Mutating a nanobody against a plasmid stabilization protein

A glutamate on one of the target's helices stood out at this site, a negative charge right beside a hydrophobic patch of leucine and phenylalanine. The target was a plasmid stabilization protein from unclassified Elusimicrobiota, and the binder was a 114-residue nanobody (VHH). All structures and binding outcomes here were computed, and none was measured at the bench.

Target sequence: MPSRGLFFSPRSRRDLKALSRRDQEAILSDIESLASGAGLPAPPKVRKLKNVPNLHRLRTGDYRTIFRLTPGGIFILRVVPRKEFERALSRLWT

Starting nanobody: QVQLVESGGGLVQVGGSLRLSCVVSGSIPSYFKLGWYRQAPGKRREMVADIYIIGLTKYAGSVKGRFTISRDNAKKTSYLQMNNVKPEDTGVYYCRLFNGRSYWGQGTQVTVSS

Co-folded model of the target and the binder:
């Protein structure tokens, strides 16, 4: 099992807390799978974002998890509905 | 490094209650899931309950409605409240911390007497 740690930003924790229990379970299960050492799932499940170093997006149903992959671990930045994805991504640069 | 120390195990009568504690110390990551697993003689270690830092809980079907996992983030402690215990709850109970890696305590024995 690779030694990848999971780190959640304060904003991502608030994002998750606002969701239903069922959505929290599905999203957290997928996030834990990122750390399991099986490698990143292939598109469309996980996709590296263009024009942003080390930034990826994970799909869980209608939700998108924005995360950064670094030597230090997997940093979860946001968890948003699909419709909010572009807005959330643009705000990470401000 | 992370260290986990379980306590509260012992002998309990069928239908009784017991509360297990797990204190986490050392270099604790900013986010982690806490859980309880158990192993009966001759069986594999199985998940009993998990609790995420955001408060979300998950339970094995065999304990749902009888066991309650909780955490006190200030005390870095996980609790497992075991109510209405059954003979099949007998085993060694292990605390687990998961943050991409698993860290385990040494376990505490729970024995349910008939």
């Amino acid at each position: 099992m690779p030694s990848r740690g999971l780190f959640f930003s304060p904003r991502s924790r608030r994002d998750l807390k606002a969701l239903s229990r069922r959505d929290q379970e599905a999203i957290l299960s997928d996030i834990e799978s990122l750390a399991s050492g099986a490698g990143l799932p292939a598109p469309p499940k996980v996709r590296k974002l263009k024009n942003v170093p080390n930034l990826h997006r994970l799909r869980t149903g209608d939700y998108r998890t924005i995360f950064r992959l670094t030597p230090g671990g997997i940093f979860i930045l946001r968890v948003v509905p699909r419709k909010e994805f572009e807005r959330a991504l643009s705000r990470l640069w401000t | 490094q992370v260290q986990l120390v379980e306590s509260g195990g012992g002998l309990v009568q069928v239908g009784g209650s017991l509360r297990l504690s797990c204190v986490v110390s050392g270099s604790i990551p900013s986010y982690f899931k806490l859980g309880w697993y158990r192993q009966a003689p001759g069986k594999r270690r199985e998940m009993v309950a998990d609790i995420y830092i955001i408060g979300l809980t998950k339970y094995a079907g065999s304990v749902k409605g009888r066991f309650t996992i909780s955490r006190d983030n200030a005390k870095k402690t996980s609790y497992l409240q075991m109510n209405n215990v059954k003979p099949e709850d007998t085993g060694v109970y292990y605390c687990r911390l998961f943050n991409g890696r698993s860290y385990w305590g040494q376990g505490t024995q729970v024995t349910v007497s008939s």

Numbering runs sequentially along each chain, not by an antibody scheme. In the starting model, the nanobody's CDR1 placed Tyr31 against target Phe8, while its Lys33 formed a salt bridge with that glutamate, Glu32. CDR2 lay along the target's helices, and CDR3 reached both Glu32 and the target strand at Leu6. Each round mutated the working design, meaning the best one up to that point.

Round 1. The Y52P variant's affinity was estimated to be lower than that of the starting design. Tyr52 in CDR2 had rested on target Leu28, and with proline the nanobody could not be placed reliably. Proline removes the aromatic ring and restricts the backbone, and either might have been responsible.

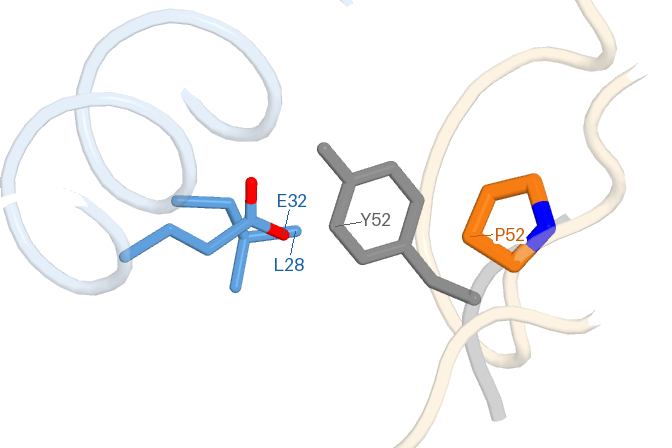
Y52P near target Leu28 and Glu32, with the old side chain in gray, the new one in orange and target residues in blue. These views use one predicted model apiece and draw its polar contacts as dashes; the text goes by what most predictions agree on, which may be fewer bonds.

Round 2. I54L/N99F was predicted to be a weaker binder than the working design. Binder Ile54 had packed against target Lys17, and Asn99 in CDR3 had shared a main-chain hydrogen bond with target Leu6. The variant gave no trustworthy pose, so neither mutation could be singled out.

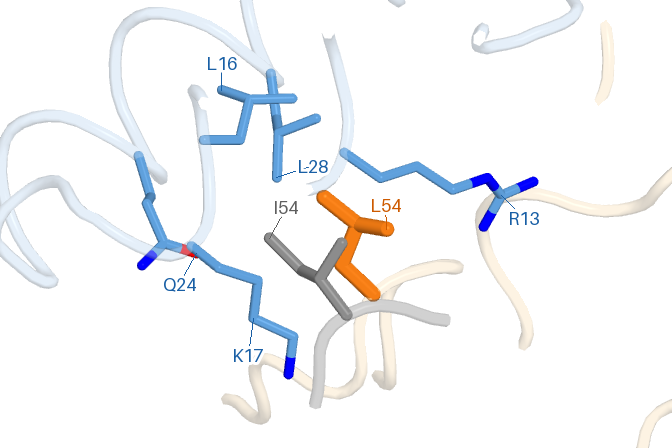
I54L with target Arg13, Leu16, Lys17, Gln24 and Leu28.

Round 3. The K33S/T57D mutations reduced predicted affinity. Binder Lys33 had paired with target Glu32, and the backbone of binder Thr57 had hydrogen-bonded to target Arg21. Serine is short and uncharged and cannot make that salt bridge, a plausible cost, although the variant's placement was too uncertain to check.

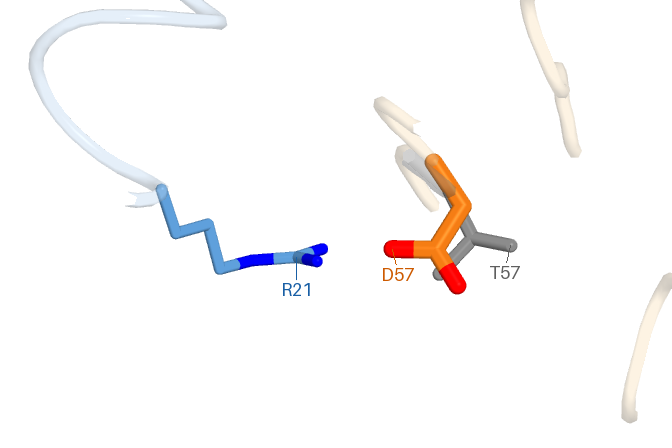
T57D beside target Arg21, with the variant laid onto the earlier design's pose.

Round 4. K33R/Y52K was computed to be detrimental to binding. Arginine kept the positive charge that had faced target Glu32, whereas lysine put a charge where the binder's ring had met hydrophobic target Leu28. The latter looked like the poorer match, but no dependable complex emerged to support that guess.

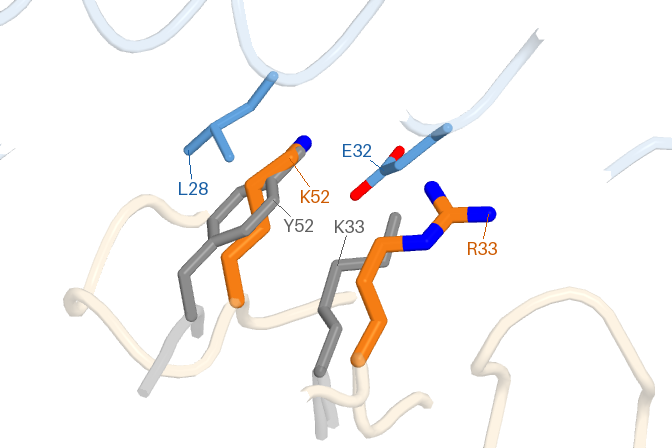
Y52K and K33R with target Leu28 and Glu32.

Round 5. Introduced into the working design, L56I/N99D produced a loss in modelled binding. Leu56 in CDR2 had sat against target Arg21, Gln24 and Glu25, and binder Asn99 beside target Leu6. One mutation moved a side-chain branch and the other added a negative charge, but without a clear pose the cause stayed open. The starting sequence remained the working design.

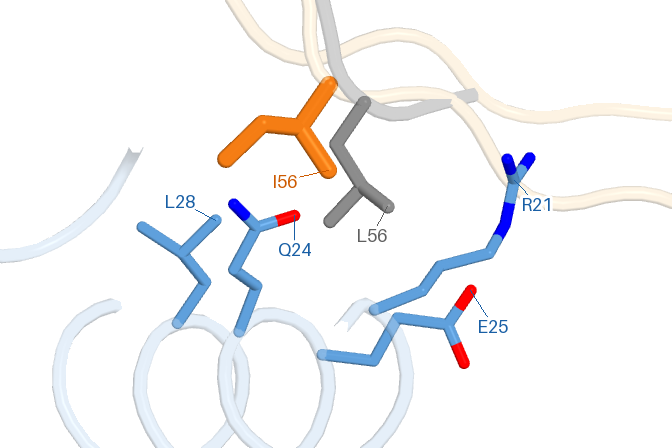
L56I with target Arg21, Gln24, Glu25 and Leu28.

Round 6. With S30P, predicted affinity went sharply up. Ser30 in CDR1 had only grazed target Phe7 and Arg13, whereas proline packed against Phe7. Binder Tyr31 left target Phe8 and binder Lys33 lost its packing on target Glu32, while binder Phe32 settled onto target Leu6, Phe8 and Leu28. The gain probably owed much to this rearrangement, which brought an aromatic ring onto the hydrophobic patch. S30P was carried forward.

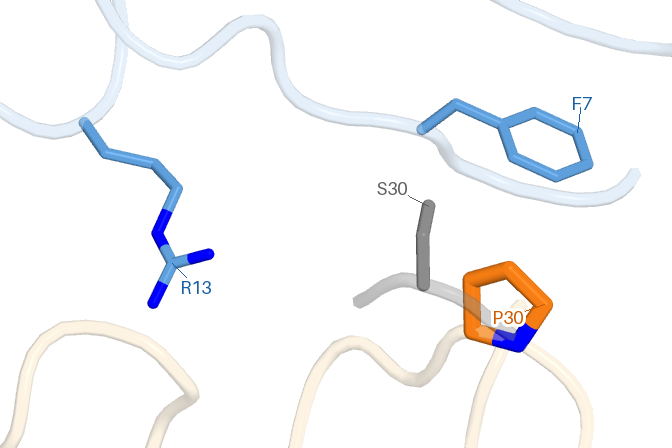
S30P with target Phe7 and Arg13.

Round 7. The affinity of Y52W/G100S was estimated to be far below that of the working design. Tryptophan still contacted target Leu28. Gly100 in CDR3 had bonded to target Ser3 through its backbone, while serine hydrogen-bonded to target Ser3 and the Arg4 backbone and touched Arg4 and Ala35. Next door, binder Asn99 packed against target Gly5 and Leu6 but traded its main-chain bond with Leu6 for a side-chain one. Disturbed backbone pairing may have outweighed the added contacts, though the bulkier tryptophan could also have contributed.

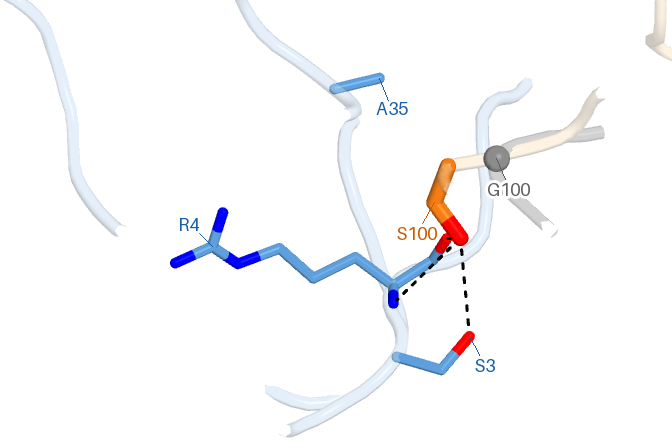
G100S with target Ser3, Arg4 and Ala35.

Round 8. I53Q was modelled as a much weaker binder. Ile53 in CDR2 had leaned on target Arg13, and glutamine found no lasting contact. Binder Phe32 also came off target Leu6, Phe8 and Leu28, and binder Tyr31 returned to Phe8. This suggested that the hydrophobic isoleucine helped hold CDR1 in its newer arrangement.

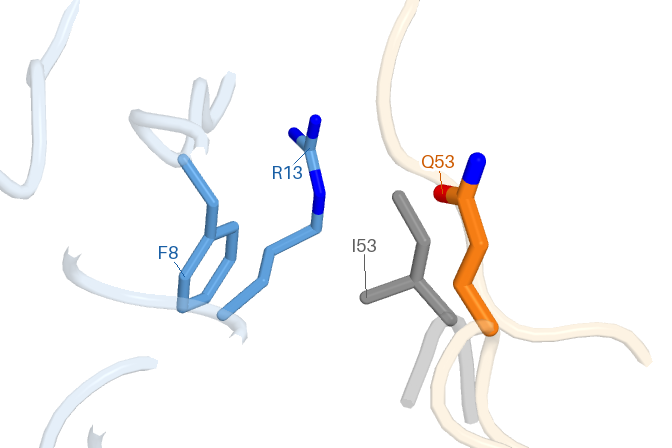
I53Q with target Phe8 and Arg13.

Round 9. The F98M/N99R mutations in CDR3 greatly reduced predicted affinity. Methionine still lay against target Glu32, and arginine kept the main-chain bond with target Leu6. Binder Gly100 lost its backbone bond to target Ser3, while binder Ile53 gained contact with target Phe8. These modest shifts did not readily explain so large a drop.

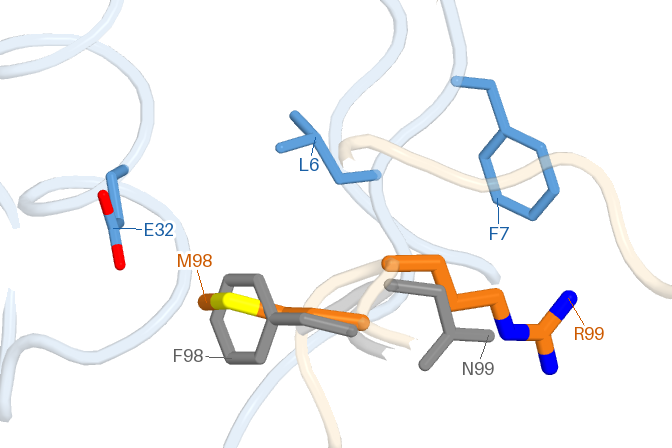
N99R and F98M with target Leu6, Phe7 and Glu32.

Round 10. T57V/S102D was predicted to benefit binding. Valine in CDR2 preserved the hydrogen bond to target Arg21, which used the binder's backbone and so did not need threonine's hydroxyl. Position 102 in CDR3 made no consistent target contact as either serine or aspartate. The contacts left the gain unexplained, and both mutations joined the working design.

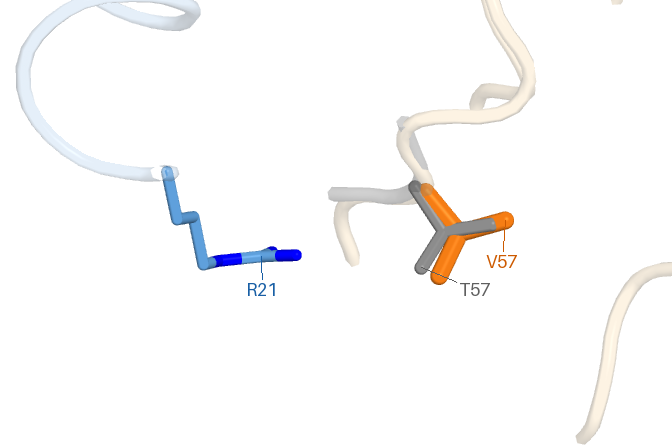
T57V beside target Arg21.

Round 11. Introducing P30S/L34M into CDR1 produced a gain in computed binding. Binder Pro30 by then only brushed target Phe7, and the restored serine hydrogen-bonded to the backbone of target Leu6. Binder Pro29 picked up target Phe7, and binder Phe98 reached target Ala35. Met34, like the leucine it replaced, made no stable target contact. Proline at position 30 was evidently dispensable in this background, perhaps because methionine supported the loop from within, but the two effects were not separated. Both mutations were kept.

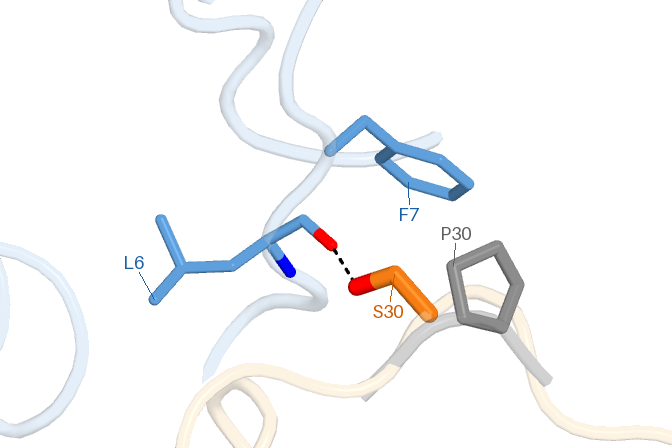
P30S with target Leu6 and Phe7.

Round 12. With S30T, predicted affinity stayed about level. Threonine made the same hydrogen bond to the backbone of target Leu6, and binder Leu56 gained contact with target Gln24. The shared hydroxyl seemed to do the same job, with little effect from the extra methyl. Ser30 stayed in the working design.

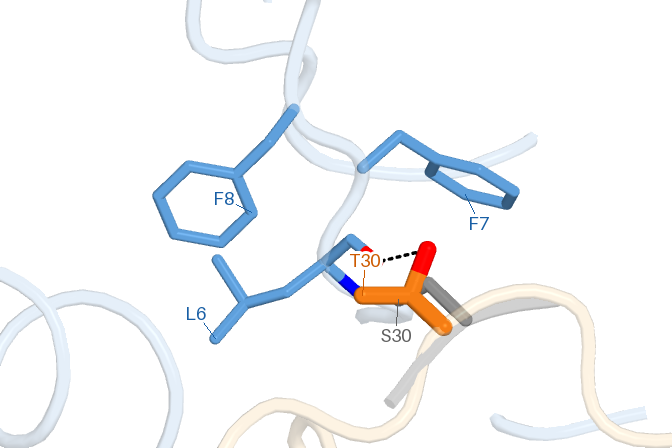
S30T with target Leu6, Phe7 and Phe8.

Round 13. The S30K variant's estimated affinity fell below that of the working design. Lysine gave up the hydrogen bond to target Leu6 and brought a positive charge close to target Arg13. The lost bond and the repulsion probably outweighed a new salt bridge between binder Arg96 and target Glu32.

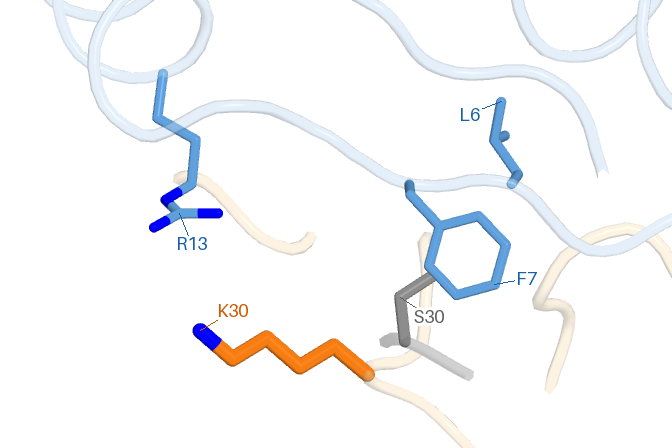
S30K with target Leu6, Phe7 and Arg13.

Round 14. F32Y was predicted to bind about as well as the working design. Binder Phe32 had nestled among target Leu6, Phe8, Leu28, Ile31 and Glu32. Tyrosine kept all but Ile31 and added a hydrogen bond to Glu32. Other packing was both gained and lost, including the loss of binder Ile53's contact with target Phe8, so the changes may have cancelled out. Phenylalanine was retained.

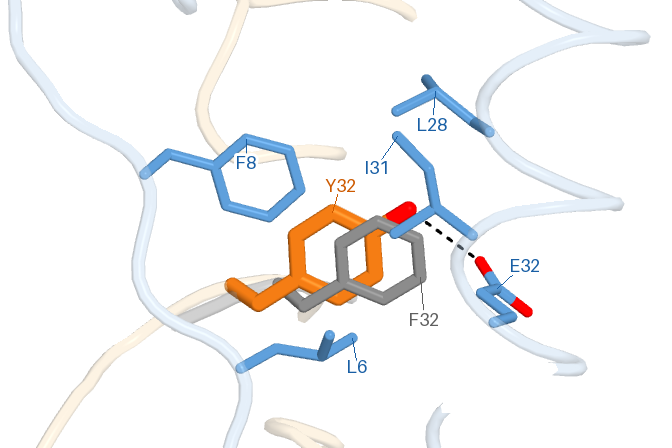
F32Y with target Leu6, Phe8, Leu28, Ile31 and Glu32.

Round 15. The I54T/R101L mutations enhanced modelled affinity. In CDR2, threonine kept isoleucine's contacts with target Leu16, Lys17 and Gln24, gave up Leu28 and hydrogen-bonded to Gln24. In CDR3, Arg101 had hardly reached target Ser3 and Arg4, whereas leucine packed against Ser3. Binder Ser30 also met target Phe8, and target Glu32 gained packing from binder Lys33 and a hydrogen bond from binder Tyr52. A hydroxyl at a partly polar spot, or removal of a positive charge near target Arg4, could each have helped. Both mutations were carried forward.

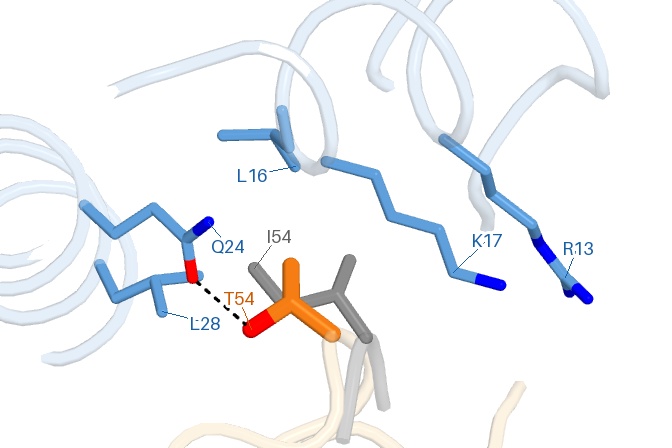
I54T with target Arg13, Leu16, Lys17, Gln24 and Leu28.

Round 16. Y52H/K58R in CDR2 was computed to be detrimental to binding. Histidine stayed on target Leu28 but lacked tyrosine's hydrogen bond to target Glu32, and arginine did not maintain lysine's contact with target Glu25. Binder Ser30, Lys33 and Leu56 also lost packing against target Phe8, Glu32 and Leu28, respectively. Either mutation could have loosened the fit, and neither was kept.

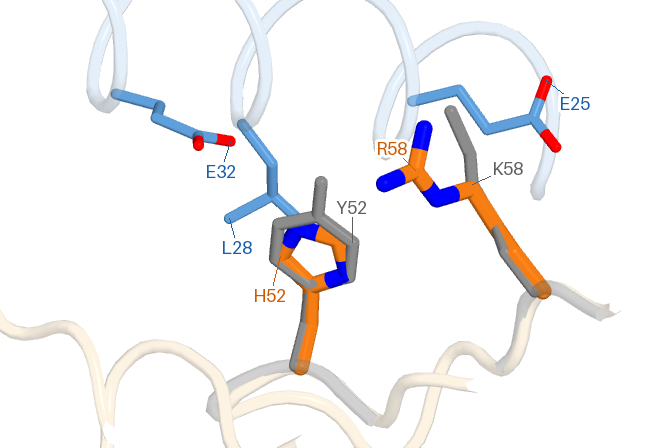
Y52H and K58R with target Glu25, Leu28 and Glu32.

The best design overall came from round 15 and carried L34M/I54T/T57V/R101L/S102D, with position 30 back at serine. It was predicted to bind far better than the start, and its interface was modelled with confidence.

Final nanobody: QVQLVESGGGLVQVGGSLRLSCVVSGSIPSYFKMGWYRQAPGKRREMVADIYITGLVKYAGSVKGRFTISRDNAKKTSYLQMNNVKPEDTGVYYCRLFNGLDYWGQGTQVTVSS

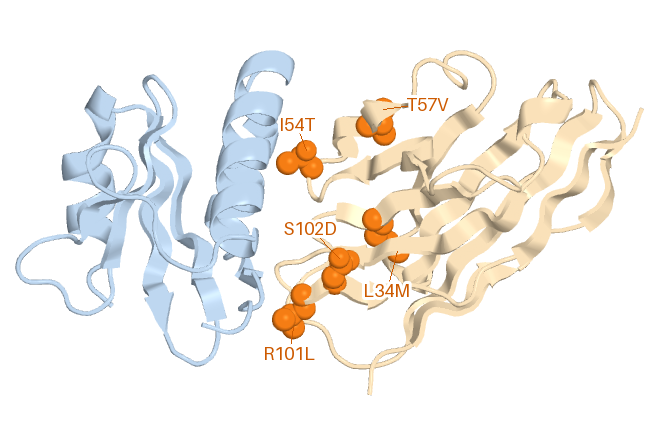
The whole final complex, with the target in pale blue, the binder in pale orange and side chains that differ from the start as orange spheres.

The predictions favored an aromatic ring at binder position 32, either phenylalanine or tyrosine, on the patch formed by target Leu6, Phe8 and Leu28, with hydrophobic binder Ile53 alongside. Target Glu32 was best served by the binder's positive Lys33, hydrogen-bonding Tyr52 and aromatic Phe98. Along the target strand, the favored arrangement had a small hydroxyl residue at binder position 30, although proline had helped in an earlier background, and backbone hydrogen bonds from binder Asn99 and Gly100. Around target Gln24, it paired the binder's small polar Thr54 with hydrophobic Leu56. All five retained mutations arrived with a partner, so none earned credit alone.

The models argued against lysine at binder position 30 near target Arg13, glutamine in place of binder Ile53, and proline at position 52. Every variant that replaced binder Lys33, Tyr52 or any residue from Phe98 to Gly100 was also predicted to bind more weakly. Most of those were double mutants, so they gave grounds for caution at these positions without showing that each was essential.